# Substitutions in a minibinder against a DUF4325 domain-containing protein

The target, a DUF4325 domain-containing protein from Gammaproteobacteria (possibly one domain of it): MMYQIDLAKDFSEFPFGRTSPEDGEFTGQRFRDNILKPAIERLKAGDKIDVNLDGIIVGIGSSFLSESFGGMVKKGYISKERLLEVLIITCEDEVYKREINKYINEAVVEEEA

The starting design, a 79-residue minibinder: PSFEDLKYIAEKFKEPEKFIEALASFLIEKGKYDHAEVIVRSHRKVGKLFERFLEFIYLILTLIGLADEAIEYLRKAAN

The predicted pose of the binder on its target:
Amino acid sequence: MMYQIDLAKDFSEFPFGRTSPEDGEFTGQRFRDNILKPAIERLKAGDKIDVNLDGIIVGIGSSFLSESFGGMVKKGYISKERLLEVLIITCEDEVYKREINKYINEAVVEEEA
Amino acid sequence: PSFEDLKYIAEKFKEPEKFIEALASFLIEKGKYDHAEVIVRSHRKVGKLFERFLEFIYLILTLIGLADEAIEYLRKAAN
């Protein structure tokens, strides 16, 4: 099954920033924890997640993308290999696809002290 | 300054690109690099949804406490 996430409709038309509350409410941290993480937890074998970015009328910042998509790996919620396998980005602008792929591949799982 | 002031000033620019360039320059001068990045990245879709874009601009400028300064800077740049 392919689960659909529309960034604009399911989260915010104006996503911005890295962490809440210091960067507002609709940050990469919030998207990661409230939308992406639950979606990943529901996946079964063969399932995919499609994240559509084309509903966003403003630019999407690098801090948002890094904290949300890269943050999935950094927090240990999913391995980078599995995330790359299940995640599909729907976007006209190839820059976002390339950046998301970069942030996932560069992410290193954070160690808890 | 108000959202109507921002809207009026934005309409003075001949091209949305010039408005975006001026606003991004202001934000960079204020060290608001993440905000400038988002503004610059907005370029592709701004022409279709310009008023909604301006609503977002006014909101973020107000949240960072720079709305008055930004509007004055943009007023000068529009000439």

The site was mostly loop, comprising target E13, F14 and F16 and the nonpolar stretch from I56 to G61, with S62, S63 and E99 on nearby helices. Binder helix 3 supplied the hydrogen bonds: D34 to target S63, E37 to target S62, and R41, S42 and K45 to the target backbone. Binder V38 and F56 lay against the target phenylalanines, while R41 and R52 formed salt bridges with target E99 and E13, respectively.

All structures and binding outcomes here were computed, not measured. Every substitution was in the binder.

## Round 1: K45E

K45E left predicted binding about unchanged, so the starting design remained the running best. The helix 3 lysine had hydrogen-bonded to the backbone of target I56, whereas glutamate sat near the like charge of target E92. Binder S42 also lost its bond to target G59. The contacts did not explain why this was tolerated.

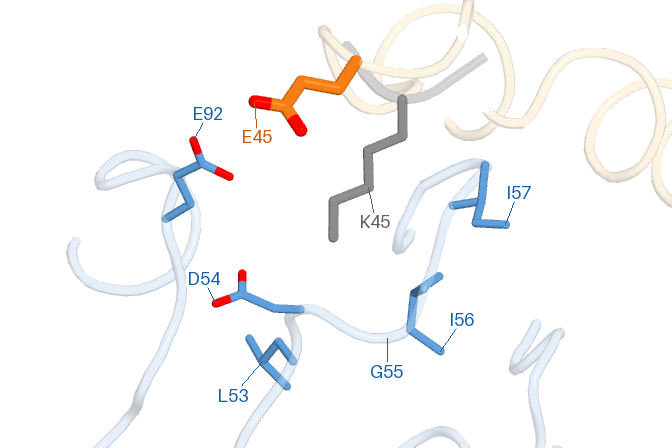
K45E, with the old side chain in gray, the new one in orange, and target residues including I56, I57 and E92 in blue. Only one of the repeated predictions is pictured each time, with dashes for its possible hydrogen bonds; a bond that most other predictions lack is treated as absent in the text.

## Round 2: E37R+K45A

With E37R+K45A, the binder was predicted to bind worse, and the pair was dropped. Arginine still bonded to target S62 but lost glutamate's bond to its backbone, plausibly because it cannot accept a hydrogen bond. Alanine gave up the bond to target I56 and only grazed I57. New backbone bonds from binder D34 to target S62 and S63 apparently did not compensate.

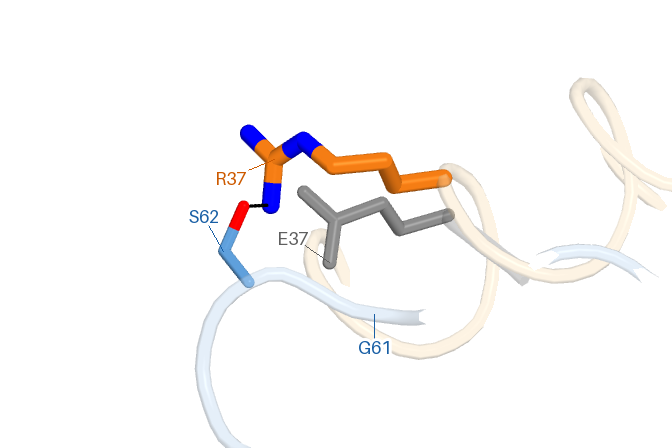
E37R beside target G61 and S62.

## Round 3: L59W

L59W outperformed the running best in the prediction and was carried forward. The helix 4 leucine had made no lasting contact, but tryptophan reached target F14 and F16. Its broad ring probably covered nonpolar surface that leucine could not. Binder R52 and I60 also gained contacts with these phenylalanines, while binder V38 and L49 lost theirs with target G59 and I57.

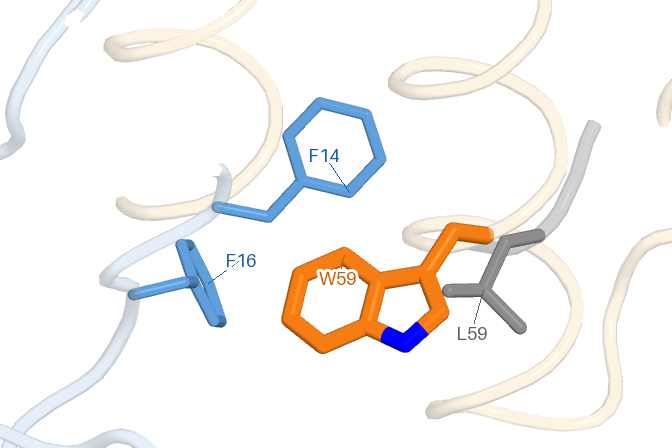
L59W beside target F14 and F16.

## Round 4: S25E+L63R

S25E+L63R was computed to destabilize binding and was not kept. Binder position 25, on helix 2, had no stable contact either way. On helix 4, L63 had rested on target F16, whereas arginine only brushed target P21, D23 and G24. Binder I60 lost F16 too. Reduced cover of that ring was a likely cause, though neither substitution was tested alone.

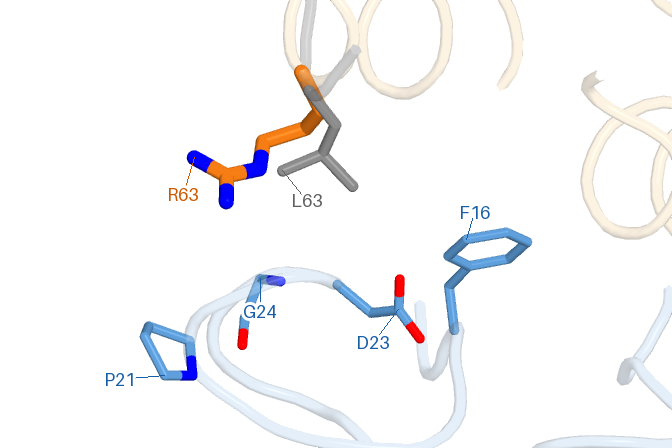
L63R beside target F16, P21, D23 and G24.

## Round 5: E55R

E55R made the modelled binder less sticky toward the target and was dropped. The helix 4 glutamate had skimmed target F14, and arginine found no steady partner. Binder R41 gained contact with target Y96, but binder W59 came away from target F14, suggesting an indirect cost to aromatic packing.

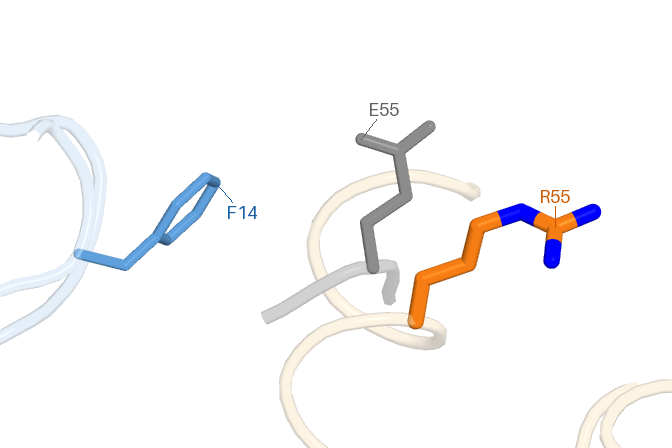
E55R beside target F14.

## Round 6: V46I

After V46I, the binder was expected to bind about as well as before, and valine stayed. Both side chains at this helix 3 position only grazed target I57, so the extra carbon apparently buried little.

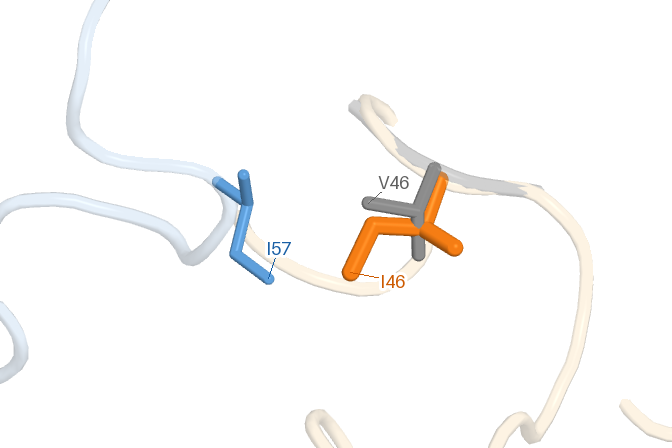
V46I beside target I57.

## Round 7: H35E+R52K

H35E+R52K beat the running best in predicted binding and replaced it. On helix 3, glutamate lay against target F16 as histidine had. On helix 4, lysine preserved arginine's salt bridge to target E13 and its packing against F14 and I57. Binder V38 regained target G59, while binder I60 lost target F16. These small shifts did not explain the gain, and neither substitution could be credited alone.

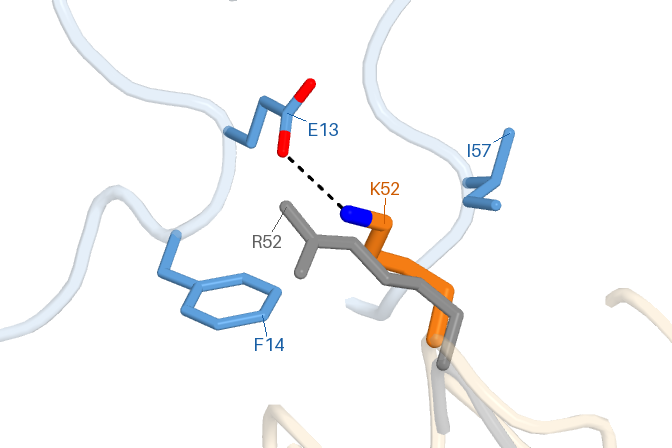
R52K beside target E13, F14 and I57.

## Round 8: K12S

K12S was neutral for computed binding and was not kept. Neither lysine nor serine at this helix 1 position engaged the target.

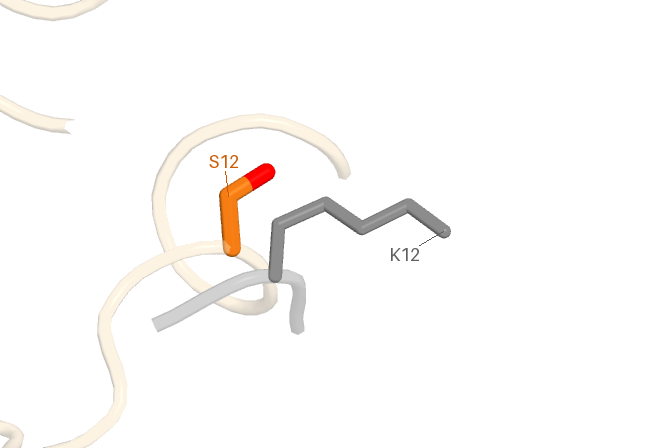
K12S, with no target residue close enough to draw.

## Round 9: E37D+L63M

E37D+L63M rendered the binder far less sticky in the prediction and was discarded. Aspartate kept the bond to the backbone of target S62 but lost the one to its side chain, perhaps for lack of reach. Methionine still met target F16 but lost leucine's contact with target D23. Either change could have caused the drop, which came despite added packing by binder V38 and R41.

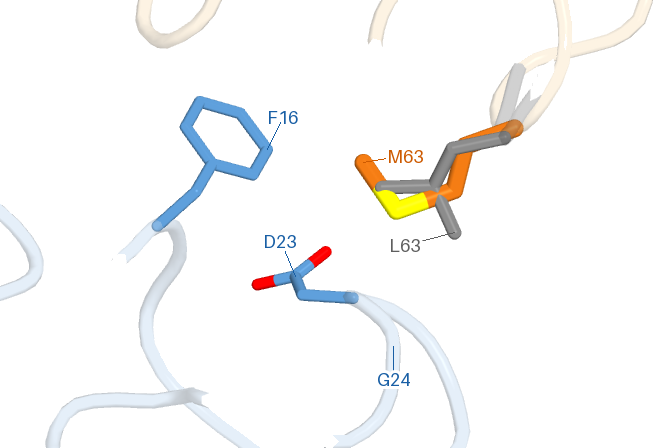
L63M beside target F16, D23 and G24.

## Round 10: A78S

With A78S, predicted affinity ended up about the same, and the running best stood. This helix 5 position made no lasting target contact, with or without the hydroxyl.

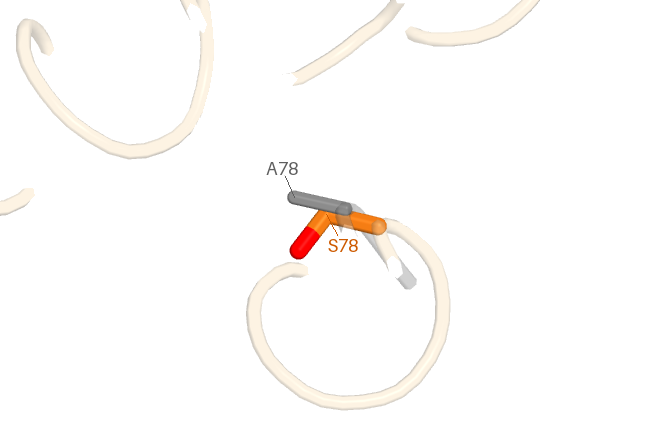
A78S, with no target residue within drawing range.

## Round 11: E17K+W59S

E17K+W59S fell far below the running best in modelled binding and was dropped. Binder position 17, on helix 2, engaged the target in neither form. Serine at 59 only brushed target F14, where tryptophan had spanned F14 and F16, and binder D34 and V38 each lost a contact as well. Removal of the large ring was the likelier cause, in line with round 3.

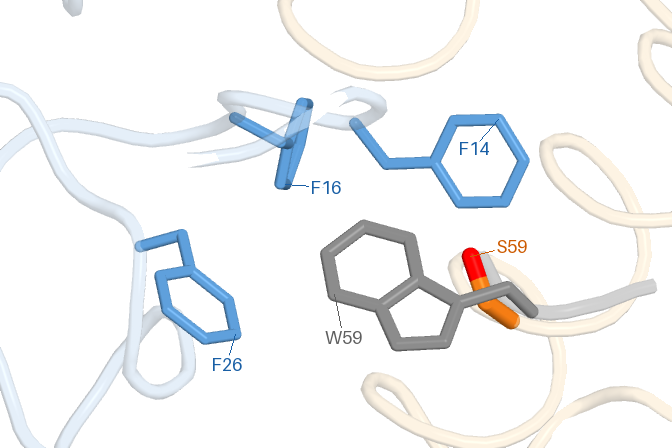
W59S beside target F14, F16 and F26.

## Round 12: A22E

A22E was predicted to be neutral for binding, and alanine stayed. Neither residue at this helix 2 position held a target contact, so the added charge presumably mattered little.

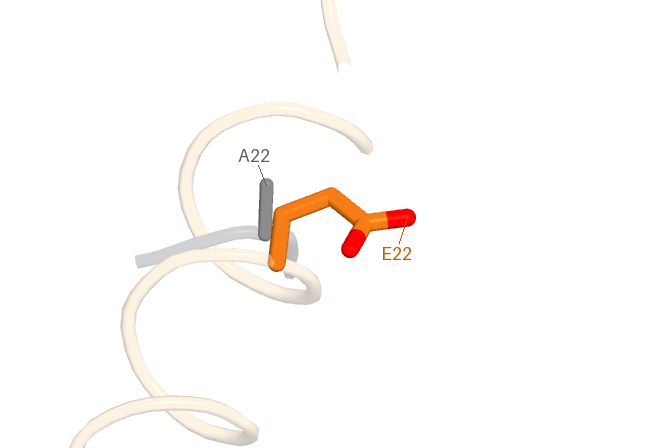
A22E, with no target residue near enough to show.

## Round 13: D5E+T62E

D5E+T62E made the modelled binder no more or less sticky and was not carried forward. Neither position had a steady target partner before or after, even though 62 shared helix 4 with several interface residues.

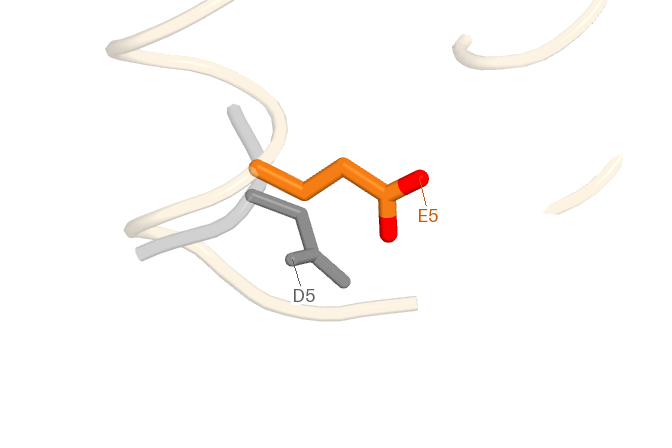
D5E, with no target residue close enough to draw.

## Round 14: R41D+F50W

With R41D+F50W, the binder was predicted to bind far worse, and the pair was discarded. Arginine had bonded to the backbone of target I60 and paired with target E99. Aspartate, shorter and negative, did neither and only skimmed target G59, I60 and Y96. In the binder loop, tryptophan lost the contact F50 had made with target I57. Both losses may have mattered, and a new salt bridge from binder R44 to target D93 did not rescue the design.

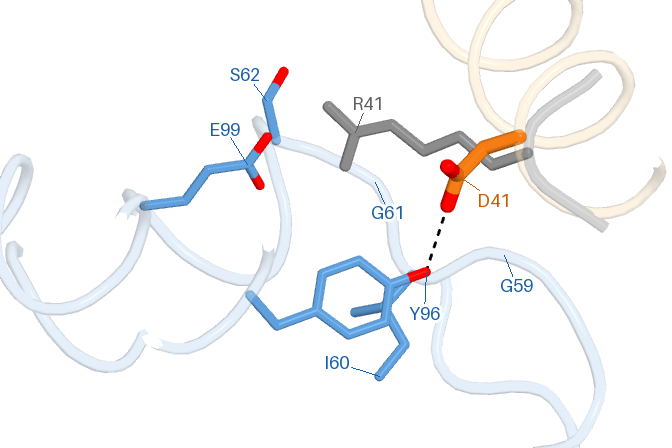
R41D beside target residues including G59, I60, Y96 and E99.

## Round 15: E35H+W59S

E35H+W59S underperformed the running best by a wide predicted margin and was dropped. Histidine lay against target F16 just as glutamate had, but serine held neither of tryptophan's phenylalanine contacts. Binder D34 and L63 also lost target F16. A second large drop involving W59S pointed to the missing ring, although reversing part of round 7 may have contributed.

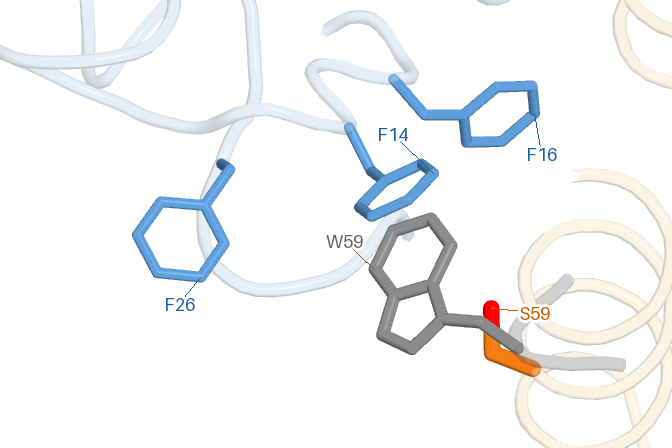
W59S with target F14, F16 and F26.

## Round 16: K32L

K32L was neutral for modelled binding and was not kept. Neither side chain at this binder loop position engaged the target. The salt bridge between binder R44 and target D93 reappeared without evident benefit.

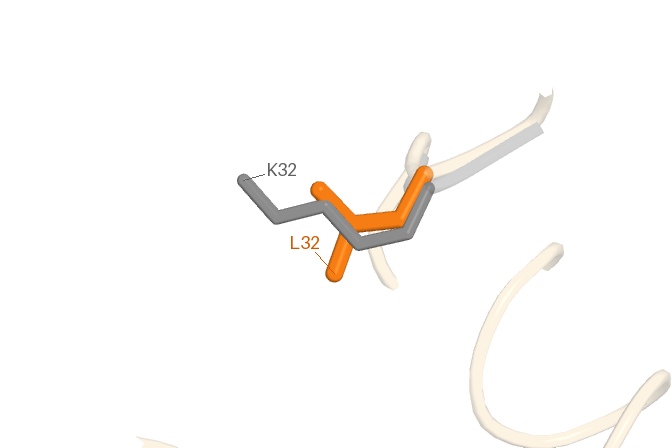
K32L, with no target residue within drawing range.

## Round 17: D68E

D68E left the binder about as sticky as before in the prediction, so aspartate stayed. The helix 5 substitution preserved the charge and made no lasting target contact, though binder E37 gained packing against target S62.

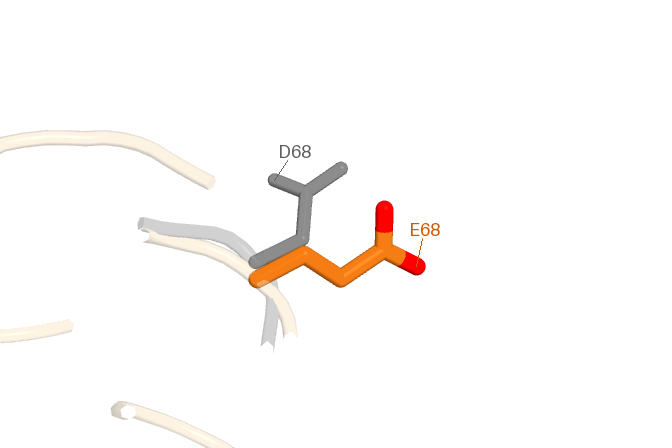
D68E, with no target residue near enough to show.

## Round 18: V38W+E55W

After V38W+E55W, computed binding ended up far worse, and the pair was discarded. Binder V38 had fitted against target F16 and G59. Tryptophan there touched target F16 and V58 and bonded to the G59 backbone, while tryptophan at 55 lost glutamate's light touch on target F14. Other contacts rearranged, with binder D34, K52 and F56 losing target F16, I57 and V58, respectively. Added bulk may have shifted the helices despite some new contacts, but the two substitutions were not separated.

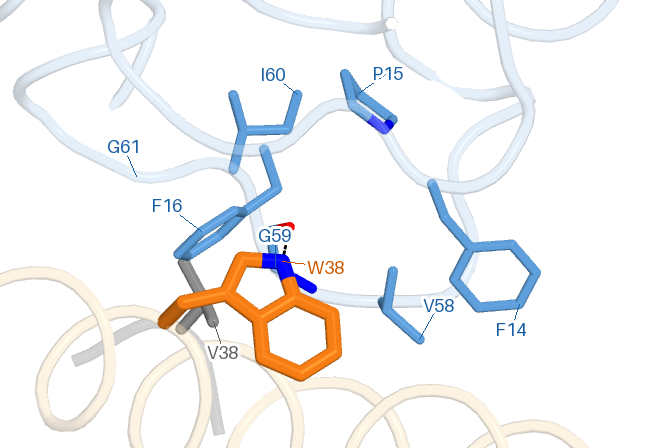
V38W beside target residues including F16, V58 and G59.

## The final design

The overall best came from round 7, carried H35E+R52K+L59W, and was predicted to bind far better than the start, with a confidently modelled interface.

Its sequence: PSFEDLKYIAEKFKEPEKFIEALASFLIEKGKYDEAEVIVRSHRKVGKLFEKFLEFIYWILTLIGLADEAIEYLRKAAN

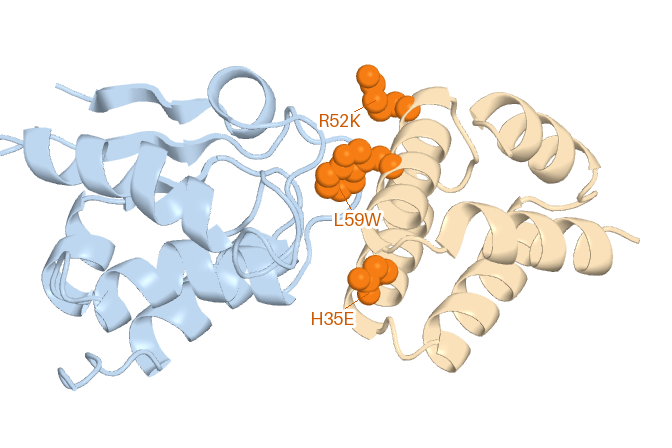
The final complex, with the target in pale blue, the binder in pale orange, and side chains that differ from the start as orange spheres.

## What this target wants from a binder

The predictions favored nonpolar cover over target F14 and F16. Tryptophan at binder position 59 had the clearest support, as the only substitution to improve predicted binding on its own. Around it, the best design used compact V38, aromatic F56 and aliphatic L63, with F50 against target I57.

The favored polar arrangement ran along binder helix 3: D34 to target S63, E37 to target S62, R41 to target I60 and E99, and S42 to target G59. Binder E35, against target F16, and K52, paired with target E13, were favored together. Binder K45 tolerated glutamate despite losing its backbone bond.

The predictions disfavored arginine at binder position 55 and both designs with serine at 59. They also disfavored designs that shortened or reversed the charge of E37, made 41 acidic while enlarging 50, replaced L63, or put tryptophan at 38 and 55, though all that evidence came from paired substitutions. Changes at binder positions 5, 12, 22, 32, 46, 62, 68 and 78, which had little or no target contact, offered no predicted gain.